The target is an endonuclease from Bacteroidota: MQFKEGYHTYYIYIITNKAKTVLYTGVTNNLKIRLQQHQDNIEFNNPTFASRYQVHYLLYYEKFTWIQEAIVREKEIKGWRREKKLDLIKIINPDLNFLNDLFQ

The starting binder is a nanobody, numbered sequentially along its chain: EVQLVESGGGLVQPGGSLRLSCAASGFKISSNHTSWVRQAPGKGLEWIGRIDPGGSKLYNPSLKSLVTISRDNSKNTLYLQMNSLRAEDTATYYCATPDNVGIGTNELLYWGQGTTVTVSS

In silico complex, binder last:
Amino acid sequence: MQFKEGYHTYYIYIITNKAKTVLYTGVTNNLKIRLQQHQDNIEFNNPTFASRYQVHYLLYYEKFTWIQEAIVREKEIKGWRREKKLDLIKIINPDLNFLNDLFQ
Amino acid sequence: EVQLVESGGGLVQPGGSLRLSCAASGFKISSNHTSWVRQAPGKGLEWIGRIDPGGSKLYNPSLKSLVTISRDNSKNTLYLQMNSLRAEDTATYYCATPDNVGIGTNELLYWGQGTTVTVSS
Repeated sequence: MQFKEGYHTYYIYIITNKAKTVLYTGVTNNLKIRLQQHQDNIEFNNPTFASRYQVHYLLYYEKFTWIQEAIVREKEIKGWRREKKLDLIKIINPDLNFLNDLFQ
Repeated sequence: EVQLVESGGGLVQPGGSLRLSCAASGFKISSNHTSWVRQAPGKGLEWIGRIDPGGSKLYNPSLKSLVTISRDNSKNTLYLQMNSLRAEDTATYYCATPDNVGIGTNELLYWGQGTTVTVSS
């Protein structure tokens, strides 16, 4: 299987709820679409899950050329305690601002 | 100026071992992640793995049992140890590094010239 021609774009990302009490790590080839999917899943799939999770506010992302690298990075971050995830986020987003507007 | 120079390639028999070196200049390898990537003849680029500033290592799962990445910060040099080499490991091996780490990109911007490994019986 050949790599994609041109620029390769894969993302890992960390999203949260409004209160910033839940962190979710994911991987995607289209972060704009994936953020919309997270919001839509809250609205359509299970009102109890949607209330509990309400997770779609973007705190952090990294871009990658290779899907294999993105996948192993995602697995690494998923294994971290909350404090270590927050330490990573704060390197570039110290105020934990929601970054969703970067992907409108 | 960022430069990366690979060395240590050559002819090796199947089952053999080889250690590649990547001498870096223009940046400290302890300050940015540095990756190994290879390209077999007639094929695309294959990501092998990387080492992060803190020393953490990530590997392509398909190669994890065959390779070990290490570095020597005092020599500003990255290493790739390869064991139990097979004919399919014949490739040009590159080290590479992104512009920076964090929000933005892990896109590999600076590449060495490559060193060629041939595994042949």

All structures and binding changes here are computed predictions, not experimental observations.

Swapping in S56Y and T105W is predicted to leave the nanobody a far weaker binder. In the starting design, S56 in CDR2 only grazes target E76, and T105 in CDR3 only grazes target K63. With two large aromatics in their place there is no reliable pose, so crowding is only a guess. The starting design remains the current lead.

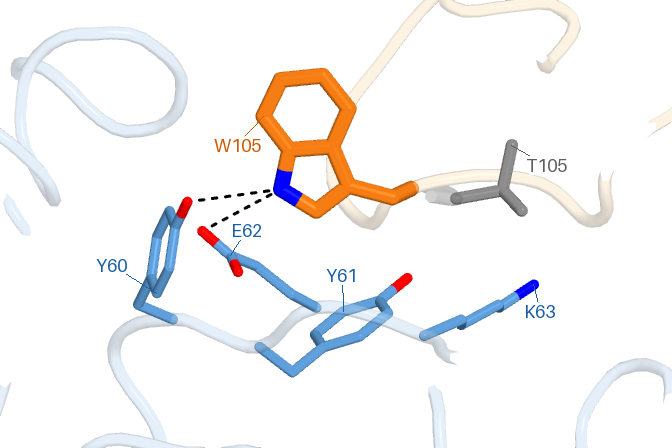
T105W is shown with the old side chain in gray, the new one in orange, and target Y60, Y61, E62 and K63 in blue. Dashes in these pictures mark polar contacts in a single prediction; the text counts only contacts that most of the models share.

In the presence of R50D and I103L, predicted binding is greatly diminished. R50 in CDR2 forms a salt bridge with target E69, while I103 in CDR3 rests against target I92. The variant cannot be placed with confidence. I suspect the aspartate, which would face another acid, although the reshaped side chain at 103 may contribute.

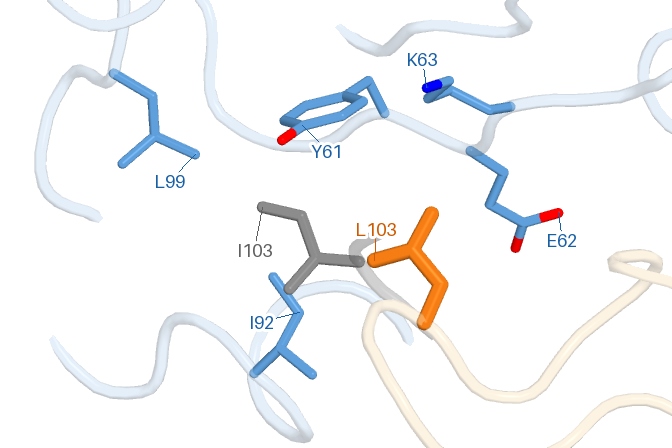
I103L is overlaid on the earlier pose, near target Y61, I92 and L99.

The R50H and I103F variant is modelled as a strongly affinity-reducing change. Histidine is short and mostly neutral, a poor stand-in for the arginine that reaches target E69, and phenylalanine may be too broad beside target I92. No dependable complex emerges to tell these explanations apart.

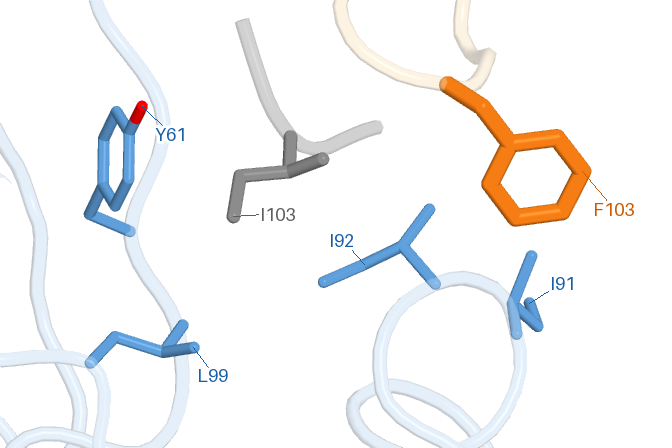
I103F is overlaid on the earlier pose, near target Y61, I91, I92 and L99.

The G104Y and N106F variant looks like a long step backward in predicted affinity. In CDR3, G104 lightly touches target Y61 and K63. N106 does much more: it hydrogen-bonds to target E62, pairs with the backbone of K63 and lies against F64, all on one strand. Phenylalanine has no side-chain hydrogen bonds to offer, which may be why the variant finds no convincing pose.

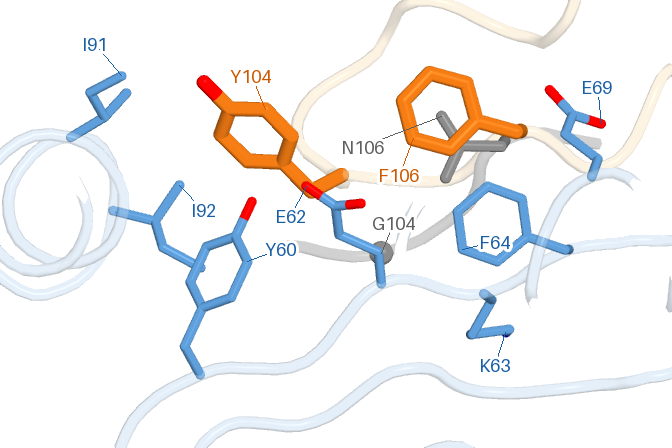
G104Y and N106F are shown with target Y60, E62, K63, F64 and I92.

Once L58Y and N106K are in the sequence, affinity is expected to be far lower. L58 in CDR2 lies across V72, R73 and E76 on a target helix, where tyrosine may not fit. Lysine is polar, but lacks the compact amide that N106 presents to the strand. Either edit could account for the uncertain docking.

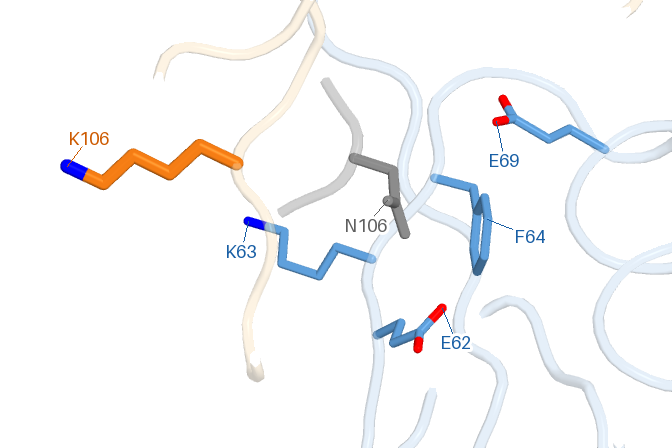
N106K is overlaid on the earlier pose, near target E62, K63, F64 and E69.

Introducing G104E and T105Q gives a much weaker binder in the prediction. Both original residues merely brush the target around K63, so lost contacts hardly explain why the pose becomes unreliable. Perhaps longer polar side chains disturb the loop leading into binder N106.

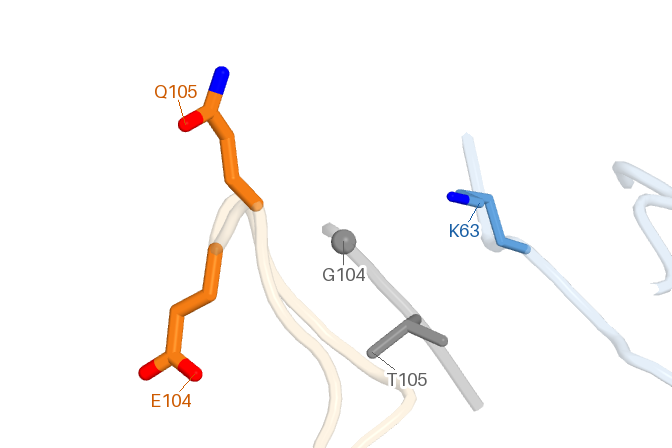
G104E and T105Q are overlaid on the earlier pose, beside target K63.

With S56E and E107R present, modelled binding appears sharply diminished. The first edit puts an acid near target E76, which already has binder D52 close by. The second reverses a CDR3 charge that only skims target Y7 and T65. Repulsion at target E76 is plausible, but there is no trustworthy structure in which to check it.

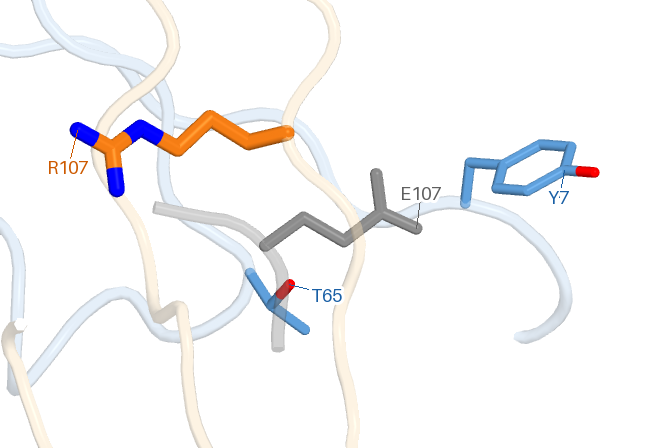
E107R is overlaid on the earlier pose, beside target Y7 and T65.

The Y59L and G102Y variant is computed to be an affinity-enhancing change. Position 59 in CDR2 grazes target V72 both before and after, and position 102 in CDR3 trades a faint contact with target E62 for one with Y61. These contacts do not explain the gain, though replacing a glycine might steady the loop. Both edits carry forward, and this variant becomes the current lead.

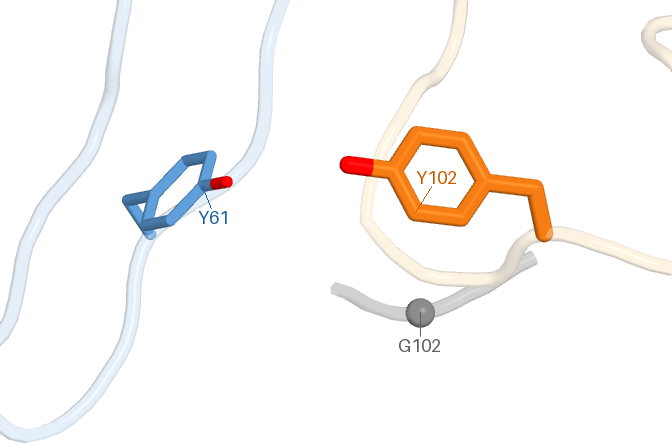
G102Y is shown beside target Y61, with the old binder overlaid on the new pose.

Honestly, the Y102G and G104I variant looks like a wash for predicted affinity. In the current lead, G104 makes a backbone hydrogen bond with target K63. Isoleucine keeps that bond and adds hydrophobic packing against target Y61 and I92. Meanwhile, position 102 loses its light contact and binder W111 comes away from target W66, so gains and losses may cancel. Neither edit is kept from this variant.

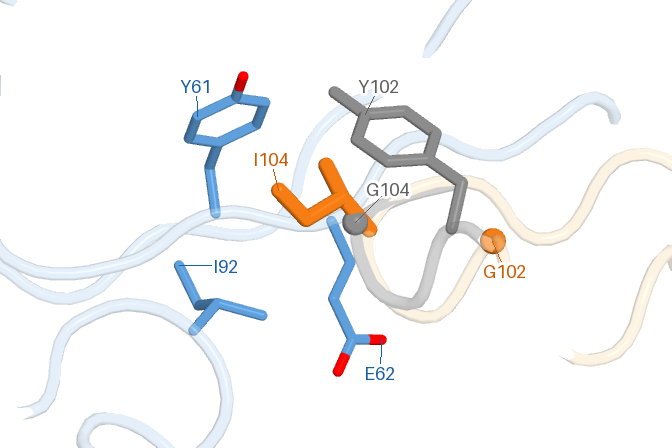
Y102G and G104I are shown with target Y61, E62 and I92.

Once N106Y and L109W are in place, computed affinity is much lower. L109 in CDR3 has no persistent target contact to lose, whereas tyrosine at 106 replaces the small amide at target E62 and K63 with a bulky ring. That makes N106Y the likelier culprit, but without a settled pose I cannot clear the tryptophan.

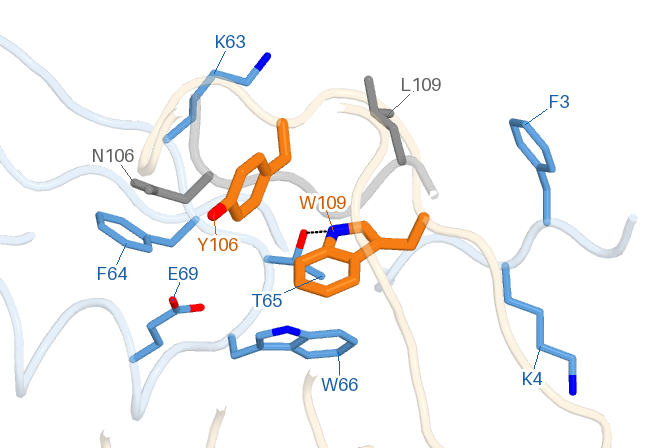
N106Y and L109W are shown with target F3, K4, K63, F64 and W66.

Swapping in G104V and N106W is expected to leave a far weaker binder. Both positions hydrogen-bond to the backbone of target K63 in the current lead, and the variant has no well-defined docking. Valine resembles the isoleucine already accommodated at 104, so suspicion falls mainly on the large indole at 106.

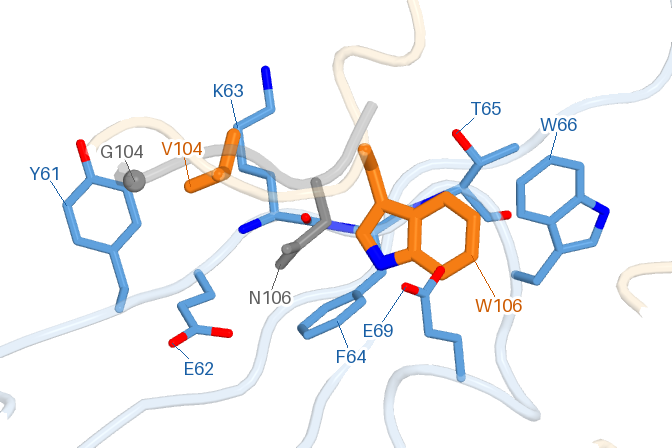
G104V and N106W are overlaid on the earlier pose, along target Y61 through W66.

In the presence of H33G and Y102I, binding appears greatly diminished in the model. H33 in CDR1 just reaches target E69, and Y102 just reaches target Y61. Such slight contacts do not account for losing a credible pose. A glycine might loosen CDR1, or a branched residue might reshape CDR3.

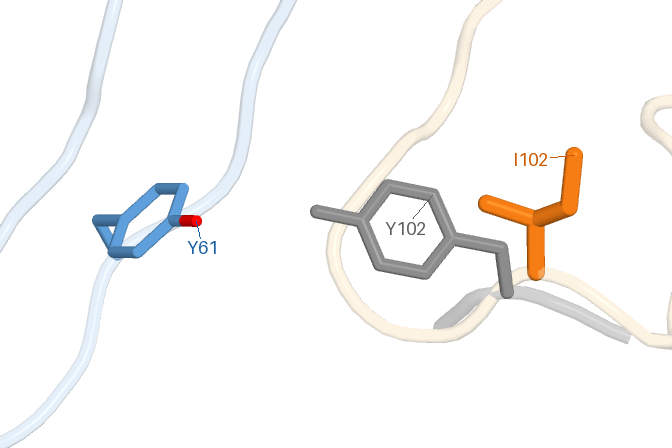
Y102I is shown beside target Y61.

The G104R and L108F variant is predicted to be a severely affinity-reducing change. Arginine brings a long, charged side chain to the spot where isoleucine finds nonpolar contacts with target Y61 and I92. L108 in CDR3 sits against target W66, and a rigid ring may fit there less well. Both ideas are tentative, since the variant's placement is uncertain.

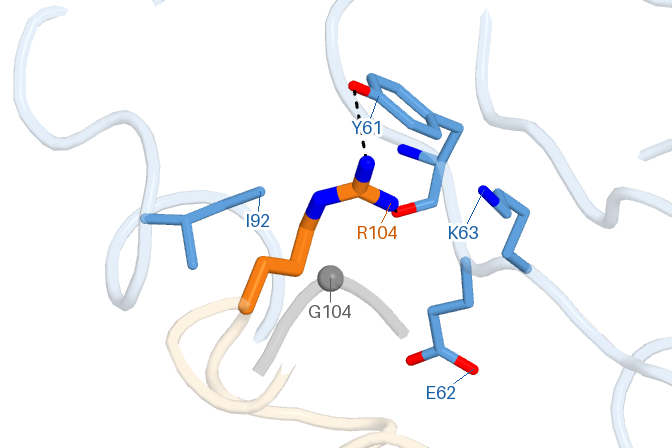
G104R is shown with target Y61, E62, K63 and I92.

The K28A and G104I variant looks like an improvement in predicted binding. Position 28 in CDR1 has no lasting target contact as either residue. I104 again settles against target Y61 and I92 and keeps the backbone bond to K63, while binder W111 again leaves target W66. The added hydrophobic packing is the natural explanation, perhaps paying off now because binder Y102 is retained, but K28A may also contribute. Both edits join the current lead.

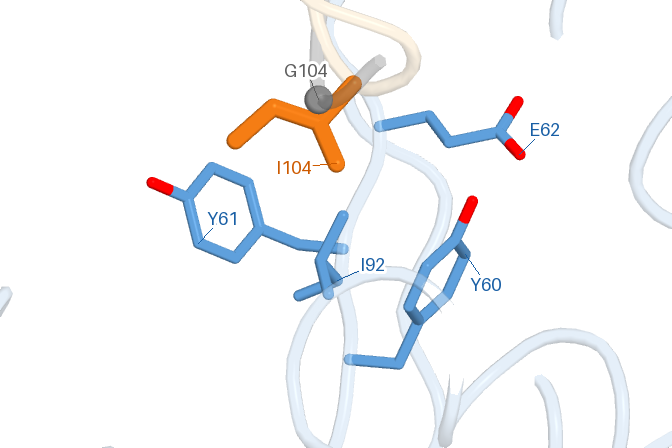
G104I is shown with target Y60, Y61, E62 and I92.

Once R50E and N106F are in the sequence, predicted affinity falls steeply. Glutamate would turn the salt bridge with target E69 into a repulsion, and phenylalanine removes the amide beside target K63 and F64. As with the earlier variants at these positions, no reliable complex results.

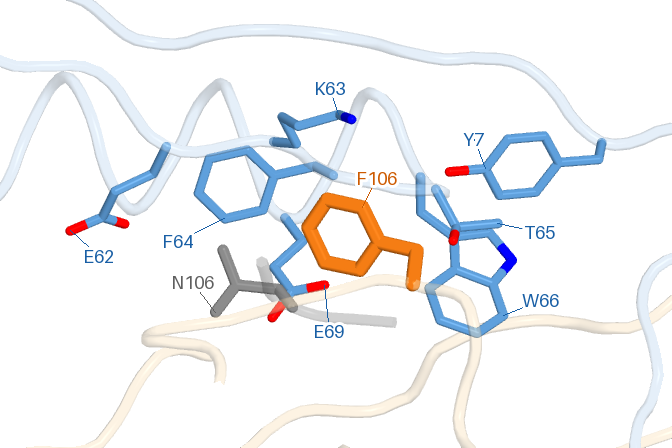
N106F is overlaid on the earlier pose, near target E62 through W66 and E69.

Swapping in H33I and L109K is predicted to make the nanobody a stronger binder. H33 and L109 only graze target E69 and Q2, respectively, and neither replacement holds a steady contact. Elsewhere, binder S56 gains a hydrogen bond to target E76, and binder W111 loses its packing against target F3. The edited residues' own contacts do not explain the gain, which may be indirect. The current lead takes on both edits.

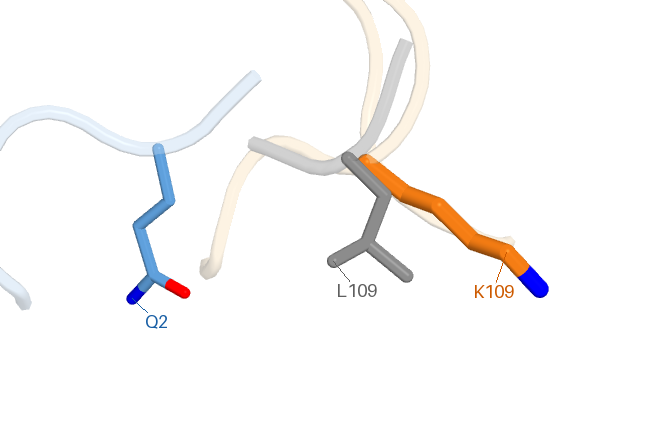
L109K is shown beside target Q2.

With L59V and N106L present, modelled binding appears diminished. Position 59 still only brushes target V72. Leucine at 106 keeps the packing against target F64 but loses the hydrogen bonds to K63, even the one between backbones, which suggests that asparagine helps hold the loop against the strand. The current lead stands.

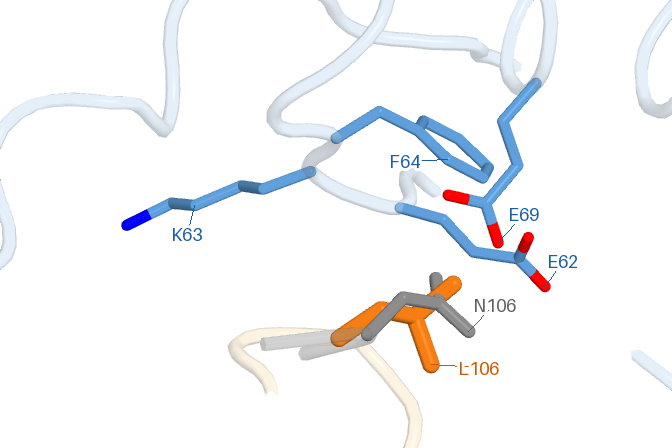
N106L is shown with target E62, K63, F64 and E69.

The best design overall carries K28A, H33I, Y59L, G102Y, G104I and L109K. It has a confidently modelled interface and is predicted to bind far better than the start.

Its sequence is: EVQLVESGGGLVQPGGSLRLSCAASGFAISSNITSWVRQAPGKGLEWIGRIDPGGSKLLNPSLKSLVTISRDNSKNTLYLQMNSLRAEDTATYYCATPDNVYIITNELKYWGQGTTVTVSS

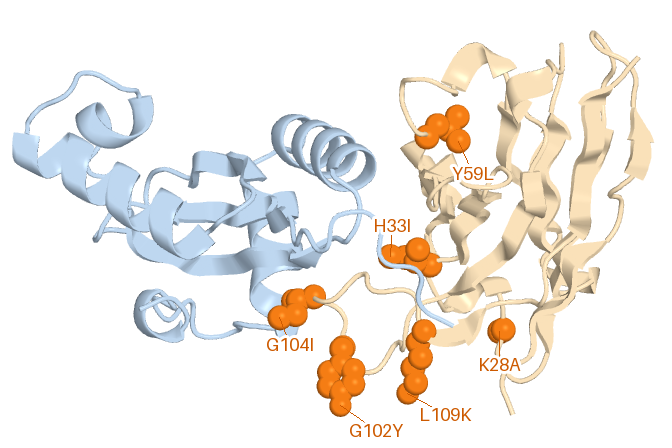
The final complex is shown with the target in pale blue, the binder in pale orange, and the side chains that differ from the start as orange spheres.

Against this target, the predictions favor a CDR3 that pairs with the strand backbone at target K63 through binder positions 104 and 106. Asparagine is preferred at 106, since every variant replacing it fares worse, though always alongside a second edit. Isoleucines at 103 and 104 together cover the hydrophobic patch of target Y60, Y61, I91 and I92.

Along the target helix, the favored binder keeps R50 for the salt bridge with target E69, a small polar S56 for target E76, and L58 against target V72 and R73. Binder L108 and the framework residues V37, L45 and W47 give target W66 a hydrophobic surround, although no variant tests the framework. The predictions argue against bulky or nonpolar residues at binder position 106, charge at 104 and any loss of the arginine at 50. Edits are better placed at the margins, such as 28, 33, 59, 102 and 109, where the outcome still depends on the residues chosen and cannot be read from contacts alone.